Minibinder design against 2-C-methyl-D-erythritol 2,4-cyclodiphosphate synthase

The binder covered a largely hydrophobic face of beta strands on 2-C-methyl-D-erythritol 2,4-cyclodiphosphate synthase, along with neighbouring loops and helices that carried several charged side chains. It was a 69-residue minibinder that laid two helices, joined by a short loop, across this surface.

Target sequence: MLRVGSGLDVHAFALDVPLWLGGILIPHSHGLAGHSDGDVAVHALIDALLGAAGRGDIGEWFPSTDERWRRTRSTEMLRHVWSALKDDDWRLENVDLTIVAAEPRLAGYRQPMRLAIADALTCEIGQVSLKATTTDGMGAIGRAEGILAMATALLWRDDDQ

Starting binder sequence: RRSRRRSSSSSDEREREILKIILFALMQKFAFDFIITFVASNDGDAEELQEIVKVFKAIQKKLNEVINS

Modelled complex:
């Protein structure tokens, strides 16, 4: 059976935190606020995978009793989710991510992001598409007040006989 | 095996599943394009954007539940 899911997330920039985005550390003057490392792209991807599998959302999986997850990188959360979905016989067809940001410039980081995500999903890099775009300077994202990410995931599972 | 039997052709059922996935993918593409356009045209700050995104996330969660039911 084929299943599709989608994810959407936004995080505001914050001073004095590192920028984790797409599973990598990017040199920048500030990073994204959040409970974990603030990796908005990985968070959107987690929601896409959970949506495709009908397994809730990121907030249900990583709740406030979550001292373990407060200091965990988002790619470890992604590995945890994906391991559970694989145990339920889900297979990955592909993922497609879009990052909407005014800064920093992301062109040089797209391939490393695809590699980090593919490693966490234990899949081929060709199964991970990642795009970066802007709002042409418009709105909160265009003023560099935060980063928005969207993801789509296509999963499949064999018929249960 | 415990699933309810449907009409006489499993090929027709598979075709309907594929059409549902295609329709959902098209709707998600339009929704994503709308979200980018909305974000670009909205003069609100990041806090206002976060509240709007909460609404879109709730809608997205409902759509995921419907298509995968």
């Amino acid at each position: 059976m084929l299943r599709v899911g989608s994810g959407l997330d936004v995080h505001a920039f914050a001073l004095d935190v590192p920028l984790w985005l797409g599973g990598i550390l990017i040199p920048h003057s500030h990073g994204l606020a959040g409970h974990s490392d603030g990796d908005v792209a990985v968070h959107a991807l987690i929601d896409a995978l959970l949506g495709a599998a009908g397994r809730g959302d990121i907030g249900e999986w990583f709740p406030s009793t979550d001292e373990r997850w407060r200091r965990t990188r988002s790619t470890e959360m992604l590995r945890h989710v994906w391991s559970a979905l694989k145990d339920d016989d889900w297979r990955l067809e592909n993922v497609d991510l879009t990052i909407v940001a005014a800064e920093p410039r992301l062109a040089g980081y797209r391939q490393p992001m695809r590699l980090a995500i593919a490693d966490a999903l234990t899949c081929e890099i060709g199964q991970v598409s990642l795009k970066a775009t802007t709002t042409d300077g418009m709105g909160a994202i265009g003023r560099a007040e935060g980063i928005l990410a969207m993801a789509t995931a296509l999963l499949w599972r064999d018929d249960d006989q | 095996r415990r699933s309810r039997r449907r009409s006489s052709s499993s090929s027709d059922e598979r075709e309907r599943e594929i059409l549902k996935i295609i329709l959902f993918a098209l709707m998600q593409k339009f929704a994503f394009d709308f979200i980018i356009t909305f974000v670009a045209s909205n003069d609100g700050d990041a806090e206002e954007l976060q509240e709007i995104v909460k609404v879109f996330k709730a809608i997205q969660k409902k759509l995921n539940e419907v298509i995968n039911s």

All structures and outcomes here came from computed predictions of the interface, and none was measured. At each step, a script made one or two swaps in the working design, meaning the best binder up to that point. Residues belong to the binder unless marked as the target's.

Step 1. With leucine in place of Arg1 and histidine in place of Asn64, the target was predicted to be bound about as well as by the starting design. Position 1 had no lasting contact either way. In the second helix, Asn64 had rested on target Gly51 and hydrogen-bonded to the backbone of target Ser6. Histidine kept both interactions and added contacts with target Gly5 and Ser6, but Asn68 lost its hydrogen bond to target Ala52. Neither swap was kept.

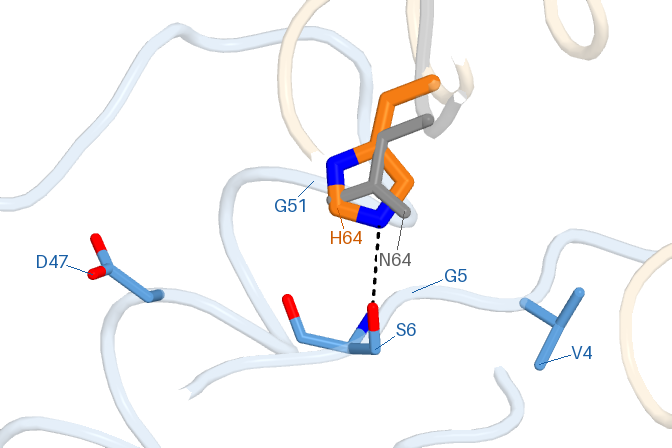
Histidine in place of Asn64 near target Gly5, Ser6 and Gly51, with the old side chain gray, the new one orange and target residues blue. Dashes in these pictures mark polar contacts in a single prediction; the description keeps to bonds found in a majority of the models.

Step 2. Applied to the starting design, tryptophan in place of Phe32 was predicted to be neutral for binding. From the first helix, phenylalanine had lain against target Met150 and Ala151, and the larger ring also reached target Thr152. This strand apparently had room for either aromatic residue without rewarding the extra bulk, and Phe32 stayed.

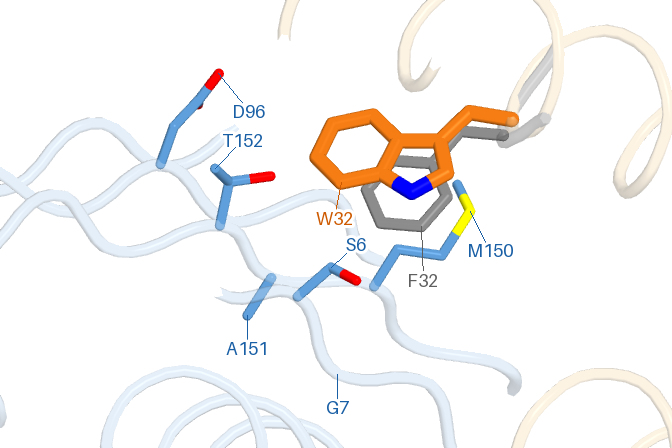
Tryptophan in place of Phe32, with target Met150, Ala151 and Thr152.

Step 3. With phenylalanine in place of Leu49, the binder was expected to hold the target more loosely than the working design did. Leu49, early in the second helix, had nestled against target Val10 and Ile141. The variant could not be placed reliably on the target, so crowding by the rigid ring was only a possible explanation. Leucine was retained.

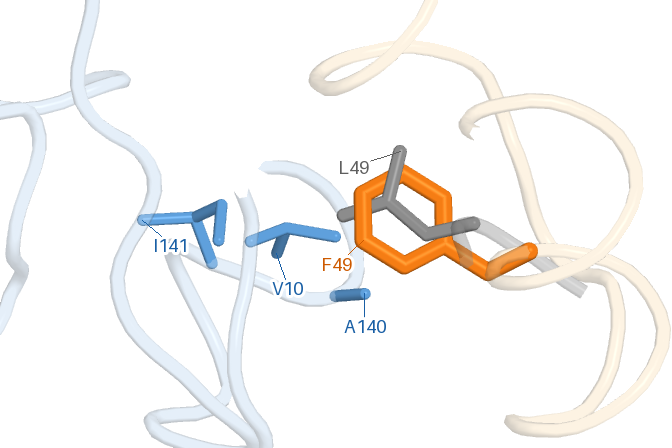
Phenylalanine in place of Leu49, with target Val10, Ala140 and Ile141.

Step 4. Following the introduction of serine in place of Arg1 and lysine in place of Ala40, the target was predicted to be bound better than by the working design. Position 1 still made no stable contact. Near the end of the first helix, lysine preserved alanine's packing against target Thr135 and Met138 and added a salt bridge to target Asp136. A long hydrocarbon stem with a positive tip suited this partly acidic loop, making lysine the likelier contributor, although this step did not separate the swaps. Both were carried forward.

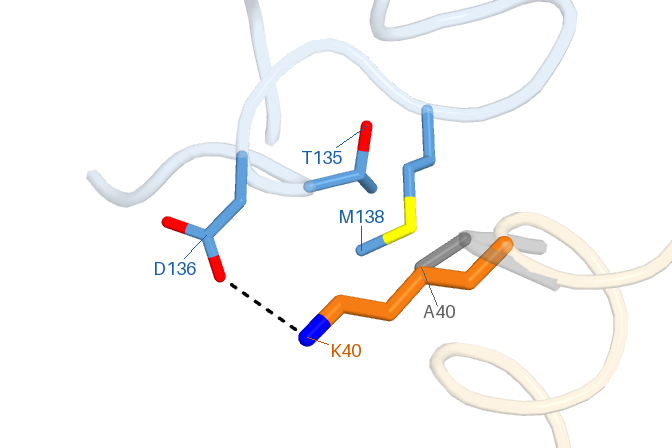
Lysine in place of Ala40, with target Thr135, Asp136 and Met138.

Step 5. Applied together, proline in place of Glu17 and phenylalanine in place of Lys40 were predicted to be strongly detrimental to binding. Glu17, in the first helix, had touched target Leu2 and hydrogen-bonded to its backbone. No dependable arrangement of the new complex emerged. Proline tends to disrupt helices, and phenylalanine cannot form a salt bridge with target Asp136, so either could have been responsible. Both were dropped.

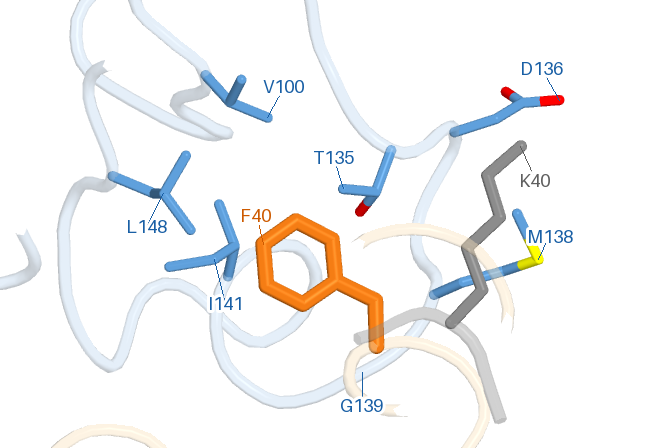
Phenylalanine in place of Lys40, with target Thr135, Asp136, Met138 and Ile141.

Step 6. With glutamate in place of Gln28, the binder's modelled hold on the target was looser than the working design's. Gln28, in the first helix, had hydrogen-bonded to target Ser6, whereas glutamate merely leaned against it. Since the two side chains are similar in size, the cost probably came from setting a charge against the strands without that polar partner. Gln28 stayed.

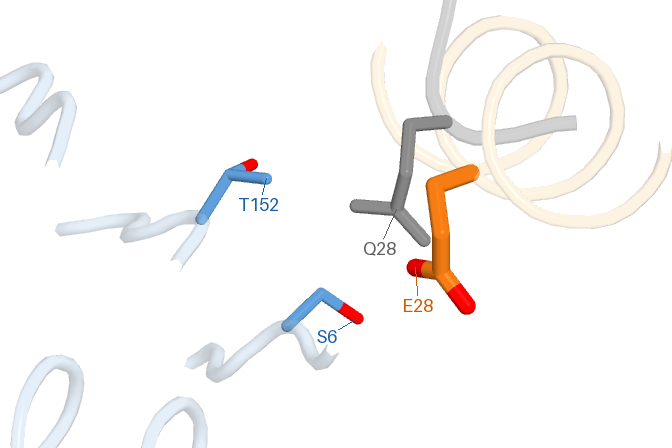
Glutamate in place of Gln28, with target Ser6 and Thr152.

Step 7. With alanine in place of Ser1 and methionine in place of Arg5, the target was expected to be bound about as well as before. Both positions lay at the binder's amino-terminal end, and neither engaged the target consistently with its old or new side chain. The working design was unchanged.

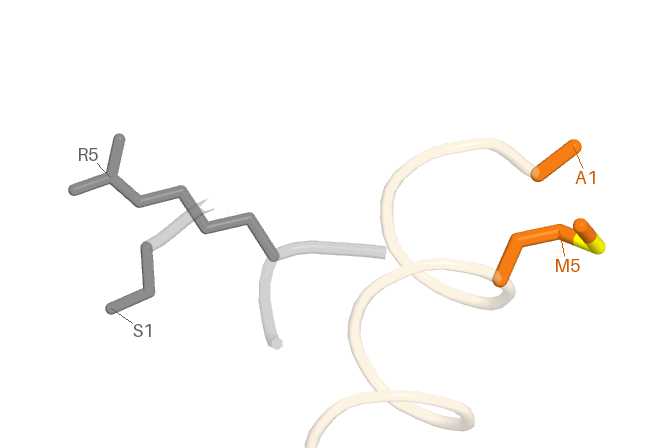
Alanine in place of Ser1 and methionine in place of Arg5, with the old binder laid onto the new pose and no target residue near enough to draw.

Step 8. In the connecting loop, phenylalanine in place of Asn42 was predicted to be neutral for binding. Asparagine had only grazed target Gly139, and the ring did little more than brush target Gly139 and Ala140, so it seemed to find nowhere to bury itself. Val39 also lost contact with target Thr135, and Asp43 lost its backbone hydrogen bond to target Arg143. The swap was not kept.

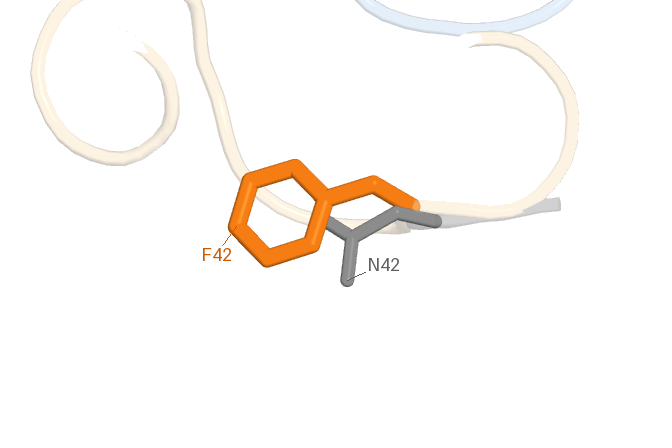
Phenylalanine in place of Asn42, with no target residue close enough to draw.

Step 9. After receiving leucine in place of Lys40, the binder was predicted to hold the target far more loosely than the working design did. Leucine still lay against target Thr135 and Met138, but the salt bridge to target Asp136 was gone. Elsewhere, Glu17 lost its hydrogen bond to target Leu2, while Ile36 and Asn68 came away from target Val100 and Arg3, respectively. Hydrophobic packing seemed a poor substitute for the charge pair, and Lys40 stayed.

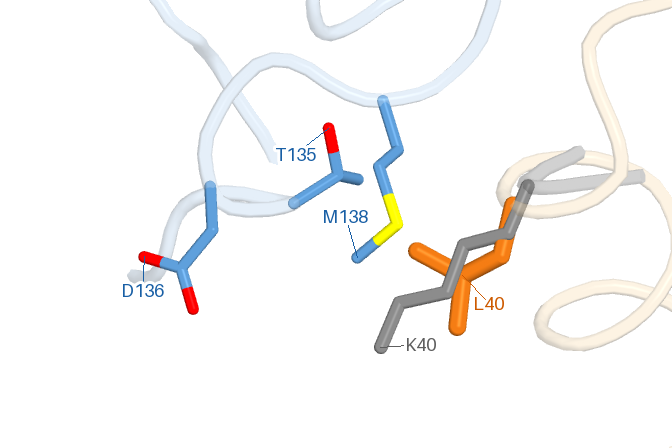
Leucine in place of Lys40, with target Thr135, Asp136 and Met138.

Step 10. With threonine in place of Ile35, the target was computed to be bound about as well as by the working design. This first-helix position exchanged contact with target Leu8 for contact with target Leu148. Lys20 took over from Glu17 in bonding to the backbone of target Leu2, and Gln28 traded its hydrogen bond to target Ser6 for packing against target Thr152. Gains and losses may have cancelled, and isoleucine was retained.

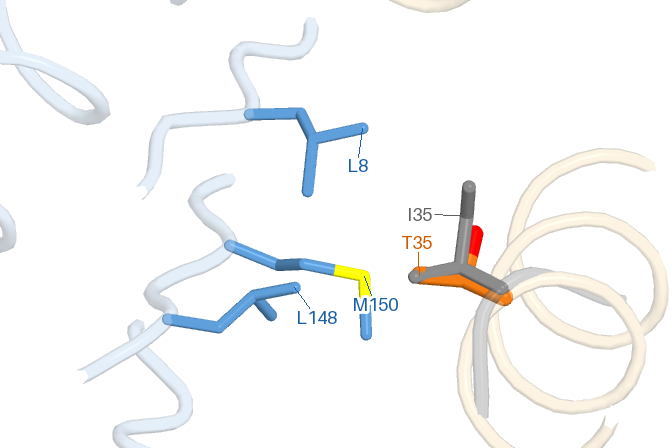
Threonine in place of Ile35, with target Leu8, Leu148 and Met150.

Step 11. Applied to the working design, tyrosine in place of Arg4 and arginine in place of Ala46 were predicted to be highly detrimental to binding. Position 4 had no regular partner in either form. At the start of the second helix, arginine retained alanine's contacts with target Ala12 and Glu145, including the backbone hydrogen bond to the latter, but formed no salt bridge. These unchanged contacts did not explain the loss. Both swaps were discarded.

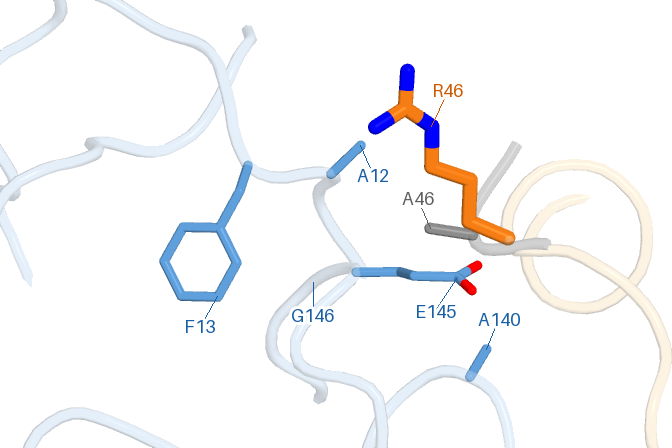
Arginine in place of Ala46, with target Ala12, Ala140 and Glu145.

Step 12. With isoleucine in place of Val39 and leucine in place of Ala46, the binder was predicted to grip the target more tightly than the working design did. Late in the first helix, isoleucine kept valine's contacts with target Thr135 and Ile141 and added target Gly139. Leucine preserved alanine's interactions and extended to target Val10, Ala140 and Gly146, although Leu49 left target Val10. Both larger aliphatic side chains plausibly filled spare room near the binder's turn, and neither could be credited alone. Both were carried forward.

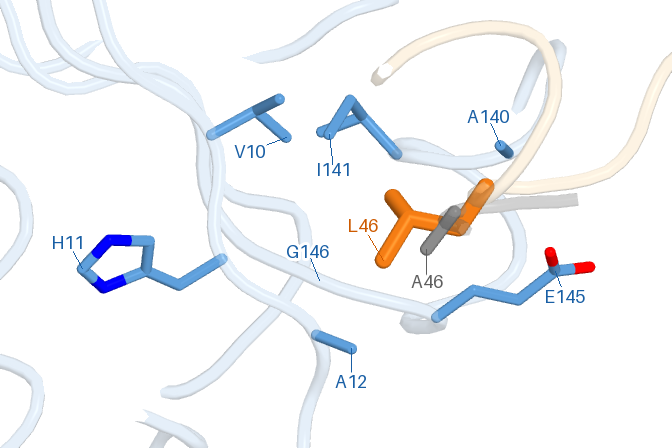
Leucine in place of Ala46, with target Val10, Ala12, Ala140, Glu145 and Gly146.

Step 13. With valine in place of Ile21, the target was predicted to be bound about as well as before. Isoleucine, in the first helix, had touched target Leu2, while valine met target Val4 and Leu154. One hydrophobic arrangement appeared to serve as well as the other, and Ile21 stayed.

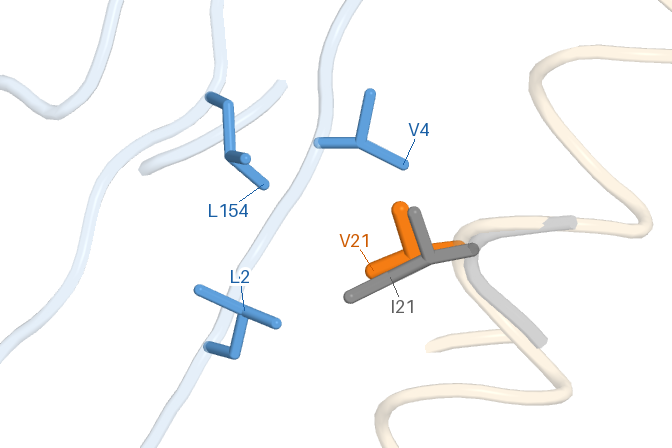
Valine in place of Ile21, with target Leu2, Val4 and Leu154.

Step 14. In the second helix, tyrosine in place of Leu49 and glutamate in place of Lys57 were predicted to be detrimental to binding. Leucine had touched target Ile141, and tyrosine also reached target Val10 and Ala140. Lysine had lain against target Leu8 and formed a salt bridge with target Asp9, whereas glutamate sat near the like charge of target Asp47. The binder shifted, and Phe24 came off target Gly5 and Ser6. Repulsion, the ring's bulk or both could have been responsible, and neither swap was kept.

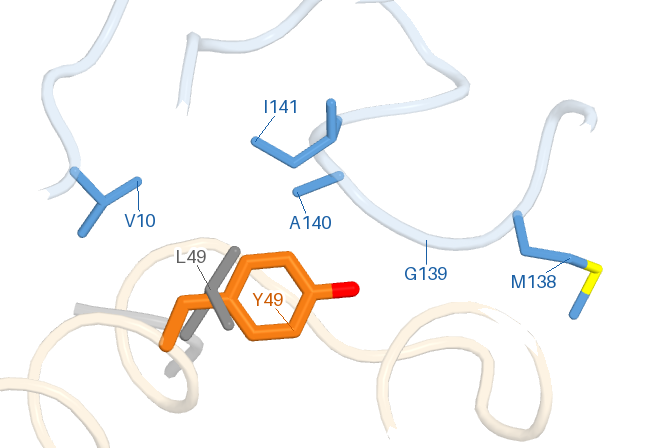
Tyrosine in place of Leu49, with target Val10, Ala140 and Ile141.

Step 15. After receiving isoleucine in place of Phe24 and leucine in place of Ile39, the binder was expected to hold the target more loosely than the working design did. The Phe24 ring, in the first helix, had spanned target Val4, Gly5 and Ser6, but isoleucine reached only the first of these. Leu39 kept target Thr135 and Ile141 while exchanging target Gly139 for target Leu148. Reduced strand coverage and altered branching were both plausible causes. The pair was dropped.

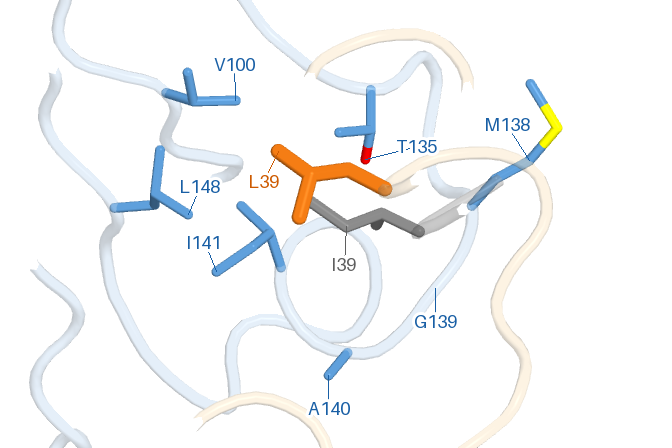
Leucine in place of Ile39, with target Thr135, Gly139, Ile141 and Leu148.

Step 16. With valine in place of Lys40, the target was predicted to be bound less well than by the working design. Valine maintained the packing against target Thr135 and Met138, and the salt bridge to target Asp136 was the only interaction lost. This strengthened the inference that lysine's charge mattered here, and Lys40 remained.

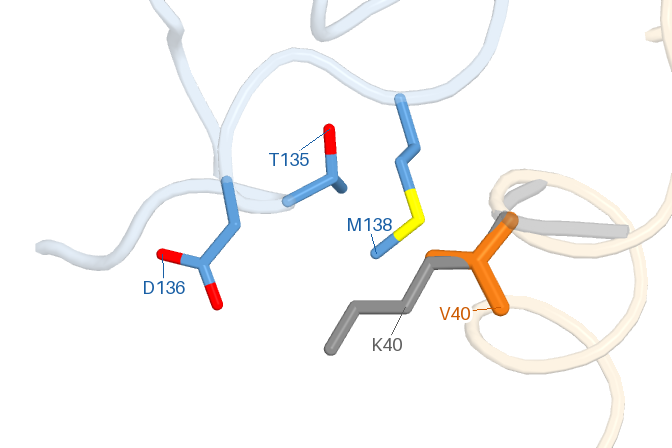
Valine in place of Lys40, with target Thr135, Asp136 and Met138.

Step 17. Applied together, leucine in place of Glu17 and lysine in place of Gln60 were computed to be detrimental to binding. Glu17 had by now only skimmed target Met1 and Leu2, and leucine settled against the latter. In the second helix, lysine hydrogen-bonded to target Ser6 as glutamine had. Gln28 lost touch with target Met150, but the contacts offered no clear cause. Both swaps were discarded.

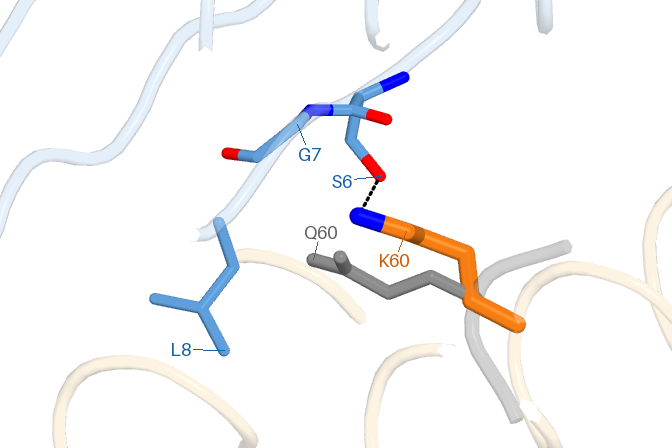
Lysine in place of Gln60, with target Ser6, Gly7 and Leu8.

Step 18. With tyrosine in place of Gly44, the binder's predicted hold on the target was looser than the working design's. This loop position kept its backbone hydrogen bond to target Arg143, but neighbouring Asp43 lost its own, and the ring gained no contact. Glycine may have allowed a turn that a larger residue strained. Gly44 stayed.

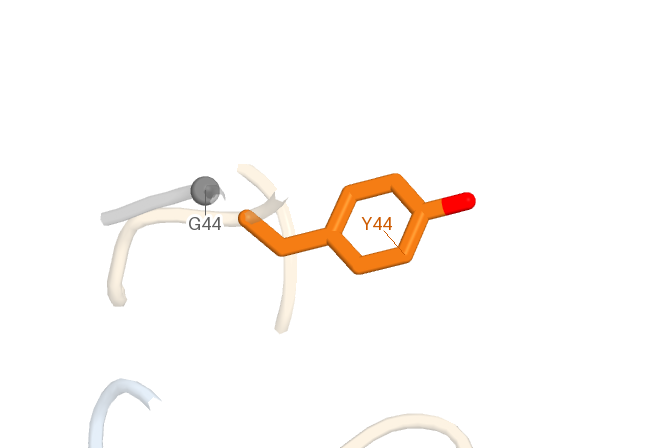
Tyrosine in place of Gly44, with no target residue near enough to draw.

Step 19. With glutamate in place of Asn64, the target was predicted to be bound better than by the working design. Asparagine had been resting only on target Gly51. Glutamate lay against target Gly5 and hydrogen-bonded to both the backbone and side chain of target Ser6. Lys20 gained a bond to target Leu2, and Phe24 and Gln28 reached target Thr152, although Gln28 gave up its bond to target Ser6. Carboxylates are good hydrogen-bond acceptors, which may have helped, but histidine had made similar contacts in an earlier design without benefit, so these bonds were an incomplete explanation. The swap was kept.

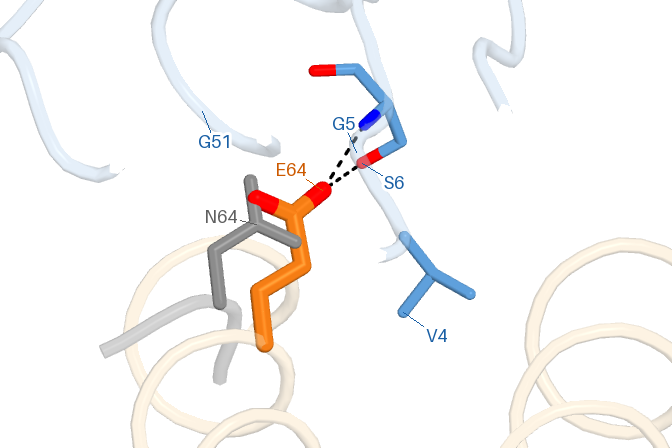
Glutamate in place of Asn64, with target Val4, Gly5, Ser6 and Gly51.

The best design overall carried Ser1, Ile39, Lys40, Leu46 and Glu64 from steps 4, 12 and 19. It was predicted to bind far better than the starting design, and its interface was modelled with confidence.

Final binder sequence: SRSRRRSSSSSDEREREILKIILFALMQKFAFDFIITFIKSNDGDLEELQEIVKVFKAIQKKLEEVINS

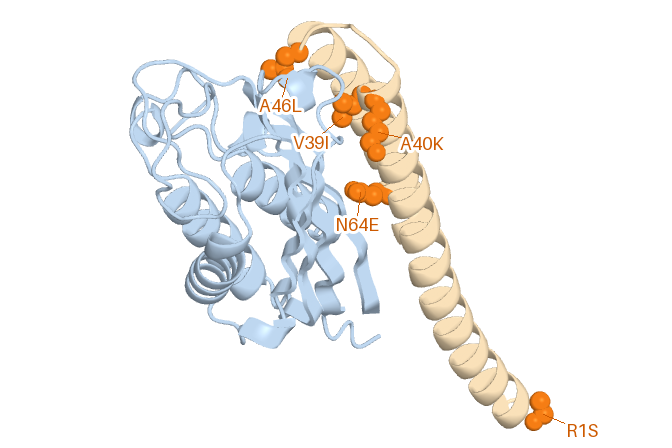
The whole final complex, with the target pale blue, the binder pale orange and the side chains that differ from the start as orange spheres.

Across the target's strands, the predictions favored a hydrophobic binder face. Phe24 covered target Val4 through Ser6, Phe32 met target Met150, Ile36 met target Val100, and Val53 lay against target Leu8 and Val10. Valine at position 21, tryptophan at 32 and threonine at 35 were tolerated without gain. Around the binder's turn, the predictions favored medium-sized aliphatic side chains, with Ile39 and Leu49 against target Ile141 and Leu46 reaching target Val10, Ala12 and Ala140. The turn itself fared better with Gly44 than with tyrosine.

Among polar residues, the best-supported preference was for lysine at position 40, paired with target Asp136. The predictions also favored glutamate at 64, bonded to target Ser6, and neutral glutamine over glutamate at 28. They argued against hydrophobic replacements for Lys40 and aromatic rings at 49. Proline or leucine at 17, isoleucine at 24, leucine at 39, arginine at 46, glutamate at 57 and lysine at 60 also appeared in designs with weaker predicted binding, but each came with a second swap, so the case for avoiding them was less certain.